The binder in this document covers a helical surface on its target, a DUF1492 domain-containing protein from Halanaerobiaceae. That surface is crowded with lysines, whose long side chains carry positive charge. Among them lie a few greasy isoleucine and leucine side chains and an occasional acid. A binder here can use negative charge to meet the lysines and compact hydrophobic groups to cover the greasy spots. The binder is a nanobody, which reaches its target mainly through three loops, CDR1, CDR2 and CDR3. All structures and binding effects described here are computed; none has been measured.

Target sequence: MTIKAGLDNSVFRFVEHELYNYQETIKDLKEINHDDIETKSSGNLLPYDRYSSNRSYPWGSSTEDCGIDLITNKIAYRMKRTIEAIGRAKKRLDDEKKELFRLKYQKGMSWQQITIEINISRRTYYRWRDEIVYITAEEMGLC

Starting nanobody: QVQLQESGGGLVQPGGSLRLSCAASGTDVRLNEMGWYRQAPGKERELVASISPFGTTDYAESVEGRFTISRDNVKNTLYLQMNSLKPEDTAMYYCRDDDTLSWGQGTQVTVSS

Here is the predicted structure of the unmutated complex.
Amino acid sequence: MTIKAGLDNSVFRFVEHELYNYQETIKDLKEINHDDIETKSSGNLLPYDRYSSNRSYPWGSSTEDCGIDLITNKIAYRMKRTIEAIGRAKKRLDDEKKELFRLKYQKGMSWQQITIEINISRRTYYRWRDEIVYITAEEMGLC
Amino acid sequence: QVQLQESGGGLVQPGGSLRLSCAASGTDVRLNEMGWYRQAPGKERELVASISPFGTTDYAESVEGRFTISRDNVKNTLYLQMNSLKPEDTAMYYCRDDDTLSWGQGTQVTVSS
């Protein structure tokens, strides 16, 4: 199993993109789920249903809300699976590689800053970066 | 800057229950991989339970079914509910933020007749 040469370049870049966005994806998913907490309006059987003229609960609007909820649920499910895959990958890392993950993907530090910060060579930095990306690709089912 | 403070340990008889708490500051328990570890005298520190940002939990085989990890996002606090305690559960219990690699000071749990 090669660390870098074994991954298609597009897969490598995709995985890194997801790693860089890990915390933001978590925040986005929590906001989507928060927006989806509202109870479904059945409208058609409540006082609004009997009344209905100024209530904008036409069946089409309710149908559109259901369609939007289905799309949102699919997006949220995919985001959750991505977050879980990254989480599983992180558990496979020793503390040194977890620290690299944090400095690179969460703090956005450059390789120059990181190599000084944790006292590793440039060669070691790229070897560990490739290992992180490869383990993450495995957990995502992309290799 | 990240501080984790455990509490809730103590002496309990076999079969008893305890709830450990870990109050966090400088970090968000909601967004990070959080966990409880324990260390018995003469042994290595071992993972007991972890919880992911979205609530996926993982447990050591020796505690599964007896321990429950949870968190209160409002209080920014991590919990470990420990039921059916056994003498083997006697250890110092530590809270860890696995994203910042931060540890708490530990709280002692002693299960003795």

Residues are numbered sequentially along each chain. In the starting model, binder Arg30 and Leu31 in CDR1 lie against target Lys30, and Leu31 also touches Lys27. Nearby, Glu33 forms a salt bridge with Lys91. In CDR2, Pro53 covers Ile26 and its backbone hydrogen-bonds to Lys30, while Phe54 reaches Leu29, Lys30 and Asn33. In CDR3, Arg96 pairs with Asp95, Asp98 with Lys98 and Asp99 with Lys90, and Leu101 rests on Lys98 and Glu99. This design is the first baseline.

The first step makes two edits, Arg30→Glu in CDR1 and Pro53→Gly in CDR2. It is a predicted loss, so the baseline stands. Before the edits, Arg30 lies along target Lys30, a neighbor of like charge, and Pro53 covers Ile26. The edited model gives no reliable placement, so the contacts cannot say why the pair fails.

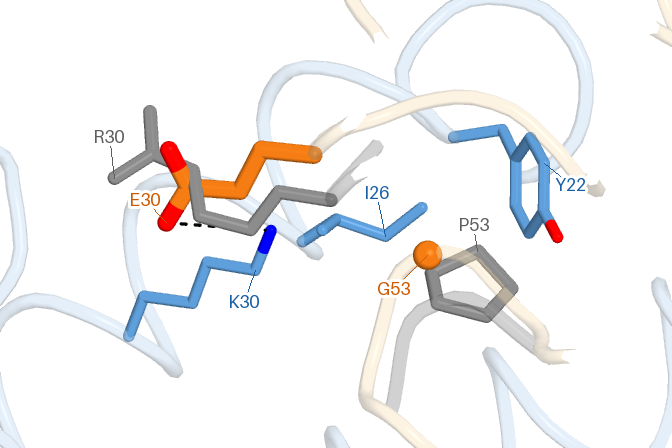
Arg30→Glu and Pro53→Gly near target Tyr22, Ile26 and Lys30, with old side chains gray, new ones orange and target residues blue. These views use one predicted model apiece and draw its polar contacts as dashes; a bond that most other predictions lack is treated as absent in the text.

The next step combines Leu31→Met in CDR1 with Arg96→Gly in CDR3. Predicted binding is reduced, and the baseline is kept. Arg96 starts in a salt bridge with target Asp95, which glycine, having no side chain, cannot form. That may contribute, but the new pose is again too uncertain to read, and the two edits are not separated.

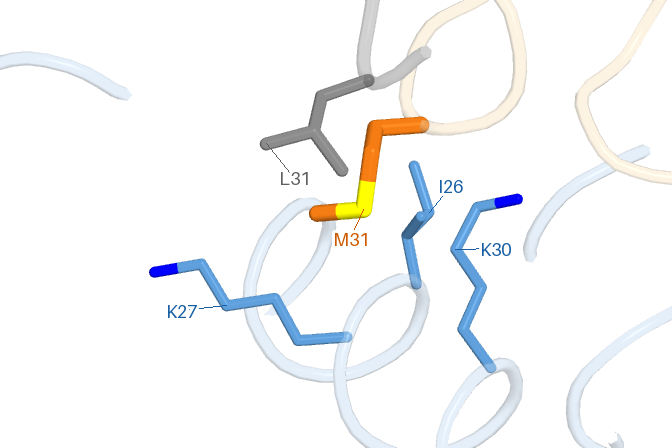
Leu31→Met beside target Ile26, Lys27 and Lys30.

Arg30→Asp now joins Leu31→Met, both in CDR1. The pair is predicted to bind more tightly and becomes the new baseline. Asp30 forms a salt bridge with target Lys30, where arginine had set positive against positive. Met31 keeps Lys27 and Lys30 and adds Ile26, while Phe54 gains Ile83. The charge reversal probably helps, though the step cannot divide credit between the edits.

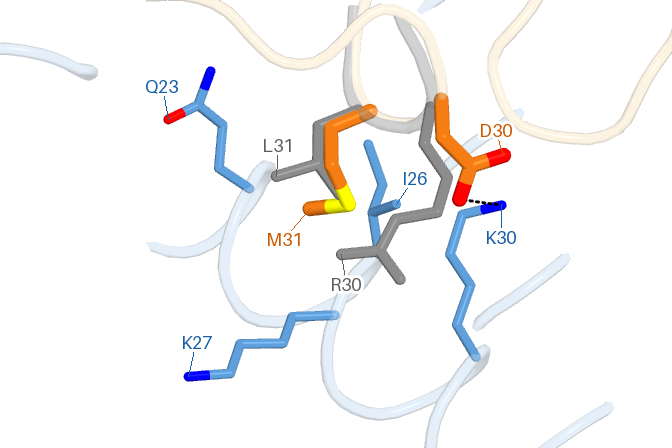
Arg30→Asp and Leu31→Met near target Gln23, Ile26, Lys27 and Lys30.

In CDR2, Phe54→Leu is tested alone. It brings a large predicted gain and is carried forward. Phenylalanine touches target Ile26, Leu29, Lys30 and Ile83; leucine keeps Leu29 and Ile83, drops the other two and picks up Lys80. The likely reason is size: a smaller greasy side chain seems to suit this spot better than a broad ring.

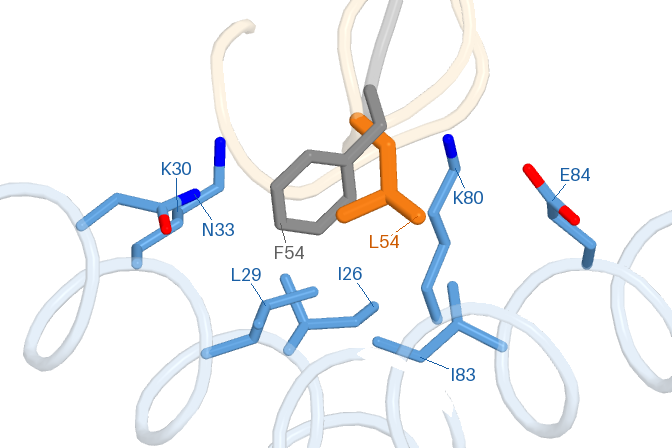
Phe54→Leu among target Ile26, Leu29, Lys30, Asn33, Lys80, Ile83 and Glu84.

Two CDR3 edits follow, Asp98→Asn and Thr100→Trp. Together they are expected to reduce affinity sharply, and the baseline is unchanged. Asn98 loses the salt bridge with target Lys98 and only grazes it. Trp100 gains broad contact with Phe101, Arg102 and Gln106, but the Arg96 bridge to Asp95 disappears. Lost charge pairing probably outweighs the added surface.

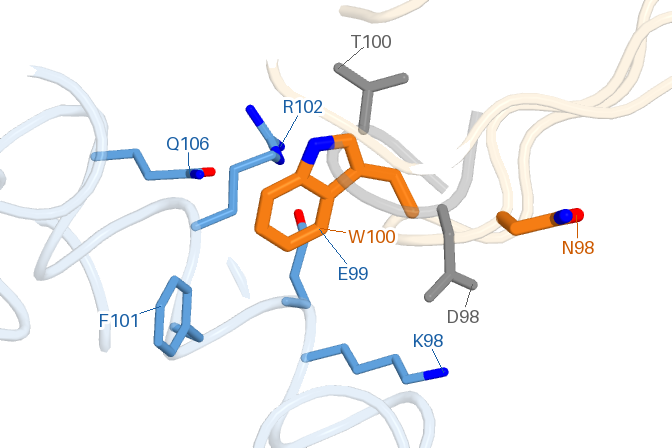
Asp98→Asn and Thr100→Trp near target Lys98, Glu99, Phe101, Arg102 and Gln106.

The following step pairs Glu33→Tyr in CDR1 with Leu54→Phe in CDR2. The result is a large predicted loss, and neither edit is kept. Glu33 gives up its salt bridge with target Lys91, and Tyr33 rests on Gly87 instead. Phe54 regains Ile26 and Lys30 but leaves Lys80. The earlier single edit at position 54 already favors leucine over phenylalanine; the share due to Tyr33 remains unknown.

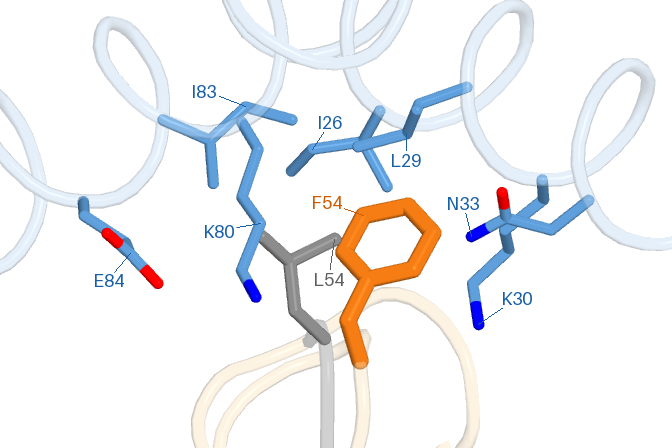
Leu54→Phe among target Ile26, Leu29, Lys30, Asn33, Lys80, Ile83 and Glu84.

Back in CDR3, Asp98→Gly is combined with Leu101→Phe. Predicted binding is strongly reduced, so the baseline holds. Gly98 has no side chain to meet target Lys98, and its salt bridge vanishes. Phe101 still covers Lys98 and Glu99 but no longer touches Asp95. The missing negative charge is a plausible cause, although Phe101 may also contribute.

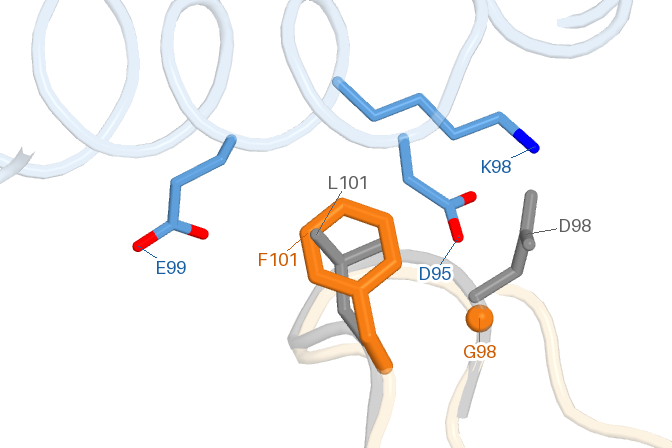
Asp98→Gly and Leu101→Phe near target Asp95, Lys98 and Glu99.

Met31→Leu in CDR1 and Asp98→Glu in CDR3 are tried together. The pair is predicted to bind far more weakly and is dropped. Leu31 loses its contact with target Lys30. Glu98 keeps the negative charge, yet it only skims Lys98 and forms no salt bridge, perhaps because its side chain is longer. The two effects cannot be told apart.

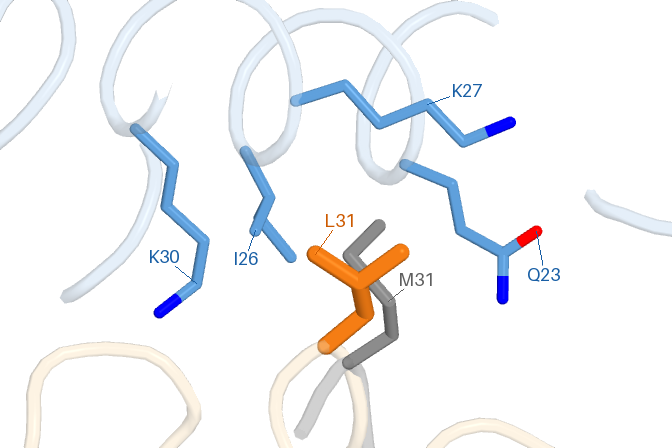
Met31→Leu near target Gln23, Ile26, Lys27 and Lys30.

Another step makes Met31→Phe in CDR1 and Pro53→Ala in CDR2. A large predicted loss results, and the baseline stays. Phe31 keeps target Ile26 and Lys27 but leaves Lys30, while Ala53 preserves both the Ile26 contact and the backbone hydrogen bond to Lys30. Asp98 also loses its packing against Lys98. The stiff, bulky ring at position 31 may fit poorly, but Ala53 cannot be cleared.

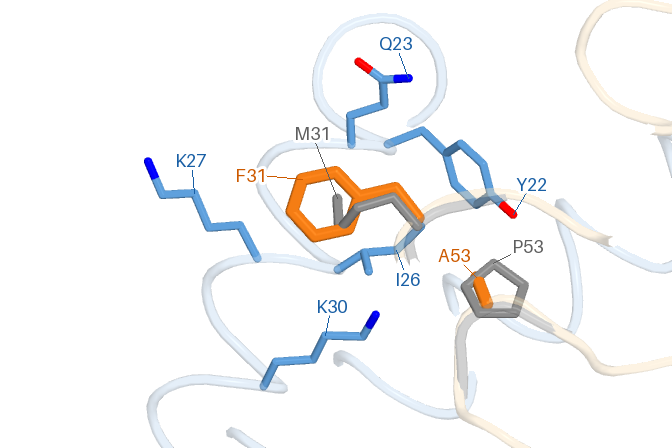
Met31→Phe and Pro53→Ala near target Tyr22, Gln23, Ile26, Lys27 and Lys30.

Thr56→Arg in CDR2 and Asp99→Glu in CDR3 come next. Predicted binding is reduced, and the baseline remains. Arg56, like threonine before it, makes only marginal contact with target Glu84. Glu99 keeps the salt bridge with Lys90 and adds hydrogen bonds to Gln23 and Gln106, and binder Asp58 gains a bridge to Lys91. These contacts look richer, so they do not explain the loss.

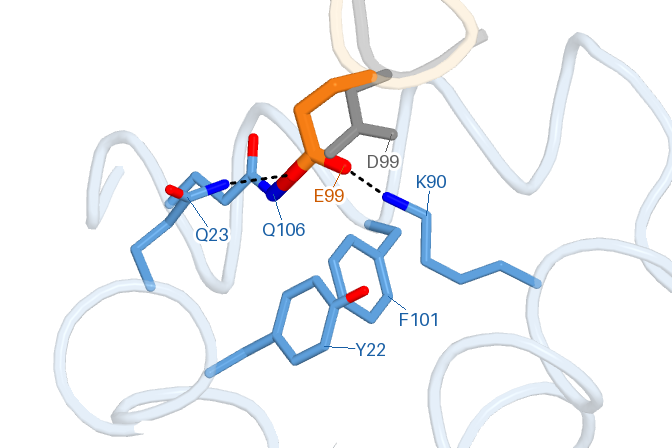
Asp99→Glu near target Tyr22, Gln23, Lys90, Phe101 and Gln106.

Pro53→Met in CDR2 is then joined to Asp99→Asn in CDR3. The pair is expected to reduce affinity greatly and is not adopted. Met53 retains target Ile26 and the backbone hydrogen bond to Lys30, and adds Ile83. Asn99 still hydrogen-bonds to Lys90, but without charge it cannot form the salt bridge. That loss is a reasonable suspect, though Met53 may share the blame.

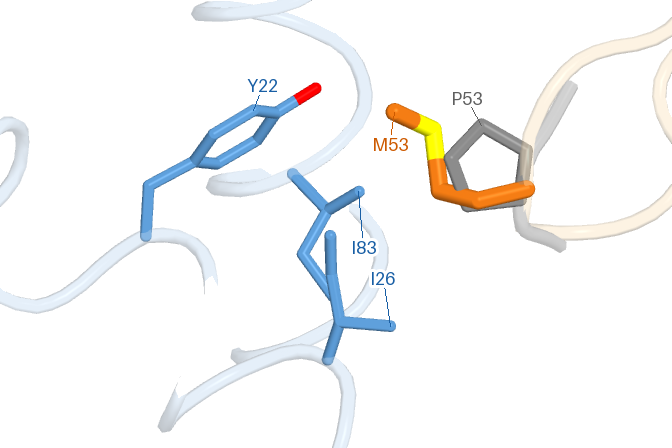
Pro53→Met near target Tyr22, Ile26 and Ile83.

Leu54→Trp in CDR2 stands alone in the next step. It is a large predicted loss, leaving the baseline as before. Leucine touches target Leu29, Lys80 and Ile83; tryptophan keeps only Ile83 and shifts toward Glu84 and Gly87. Its bulk is probably too great for this spot, in keeping with phenylalanine's poorer showing there.

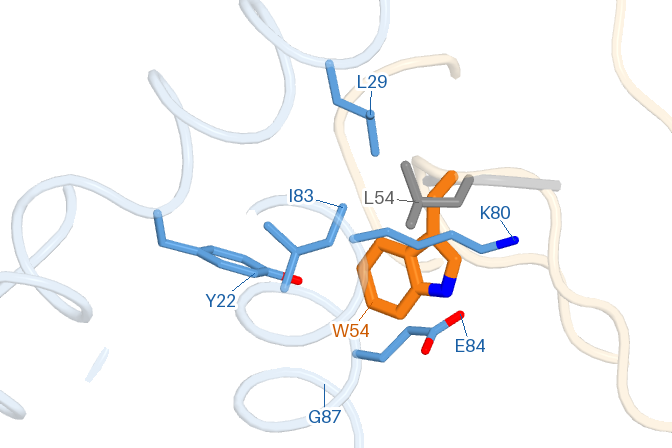
Leu54→Trp among target Tyr22, Leu29, Lys80, Ile83, Glu84 and Gly87.

In CDR3, Leu101→His is also tested by itself. The edited design is predicted to bind more weakly, and leucine stays. His101 still rests on target Asp95 and Lys98 but leaves Glu99, while Met31 gains Gln23. Histidine is more polar than leucine, which may make it a poorer packing partner here.

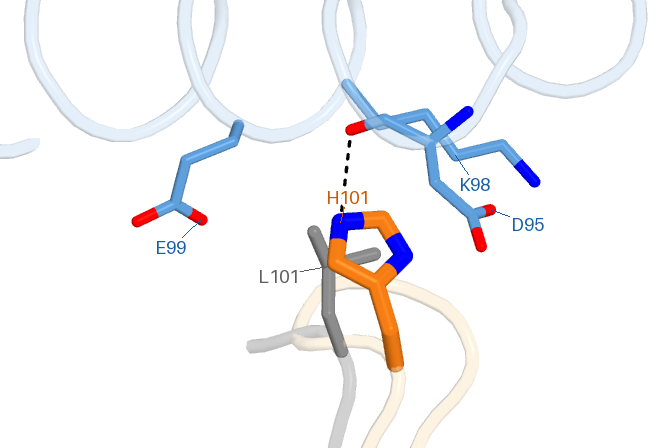
Leu101→His near target Asp95, Lys98 and Glu99.

Val29→Ile in CDR1 and Leu101→Val in CDR3 form the next pair. It gives a predicted gain and sets a new baseline. Neither valine nor isoleucine at position 29 has steady contact with the target. Val101 keeps Asp95 and Lys98 but gives up Glu99, and Met31 reaches Gln23. The contacts do not account clearly for the improvement, nor show which edit matters.

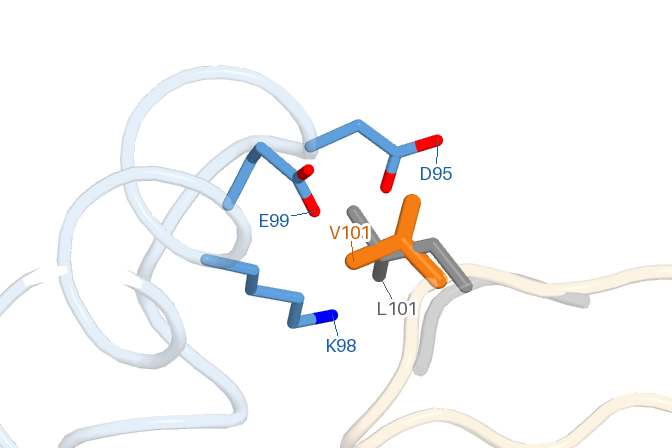
Leu101→Val near target Asp95, Lys98 and Glu99.

Pro53→Phe in CDR2 is a single edit on that baseline. Predicted binding is markedly reduced, and proline is retained. Phe53 still covers target Ile26, keeps the backbone hydrogen bond to Lys30 and adds Ile83, but neighboring Leu54 loses its own contact with Ile83. The large ring probably crowds out the leucine.

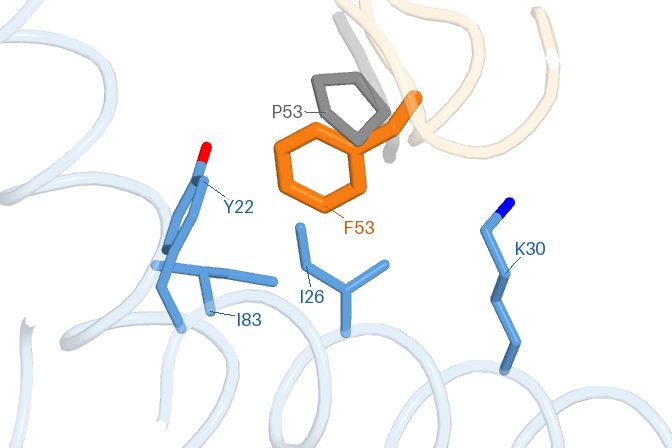
Pro53→Phe near target Tyr22, Ile26, Lys30 and Ile83.

Pro53→Arg and Leu54→Phe change two neighbors in CDR2. This too is a large predicted loss, and the baseline is unchanged. Arg53 gains a hydrogen bond to target Tyr22 but brings positive charge close to Lys90. Phe54 takes up Ile26 and loses Lys80, while Glu33 loses its salt bridge with Lys91. Added positive charge among lysines likely hurts, alongside the less favored phenylalanine.

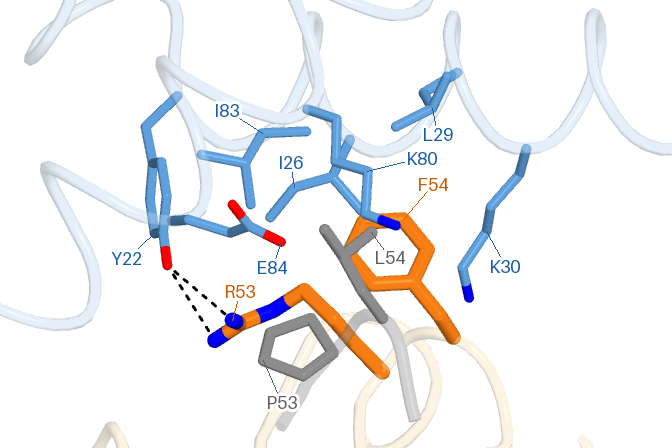
Pro53→Arg and Leu54→Phe among target Tyr22, Ile26, Leu29, Lys30, Lys80, Ile83 and Glu84.

The best design is therefore the baseline carrying Val29→Ile, Arg30→Asp, Leu31→Met, Phe54→Leu and Leu101→Val, with a large predicted gain over the start.

Final nanobody: QVQLQESGGGLVQPGGSLRLSCAASGTDIDMNEMGWYRQAPGKERELVASISPLGTTDYAESVEGRFTISRDNVKNTLYLQMNSLKPEDTAMYYCRDDDTVSWGQGTQVTVSS

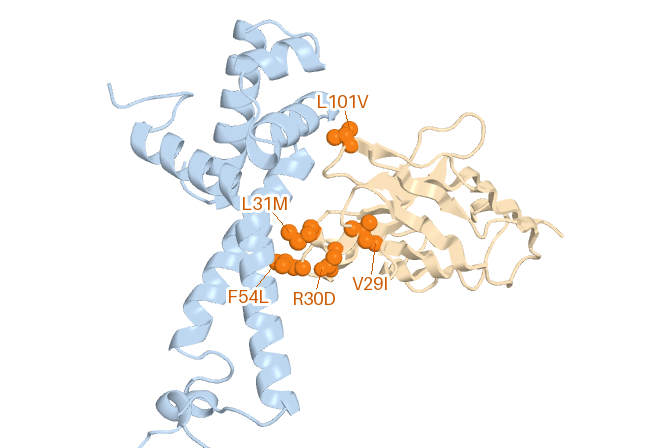
The whole final complex, target pale blue and binder pale orange, with the side chains that differ from the start as orange spheres.

Taken together, the predictions favor a binder that meets this target's lysines with well-placed acids. Asp30, Glu33, Asp98 and Asp99 pair with target Lys30, Lys91, Lys98 and Lys90. Every replacement tried at 33, 98 or 99 lowers predicted binding, even glutamate at 98 and 99, but always beside another edit, so the evidence is suggestive. Arg96 is the useful exception in charge, since it faces target Asp95.

The clearest lesson is at position 54, where single edits favor leucine over both phenylalanine and tryptophan: the spot near target Leu29 and Ile83 wants a compact greasy side chain. Next to it, Pro53 is best left alone. Phenylalanine fails there by itself, and glycine, alanine, methionine and arginine all appear in losing pairs. Methionine at 31 and valine at 101 belong to the best design, but their separate contributions are unproven; histidine at 101 is disfavored on its own. What to avoid is bulky rings in the CDR2 contact, extra positive charge beside the lysines, and trading a salt bridge for more surface. A longer list of contacts does not guarantee a better prediction.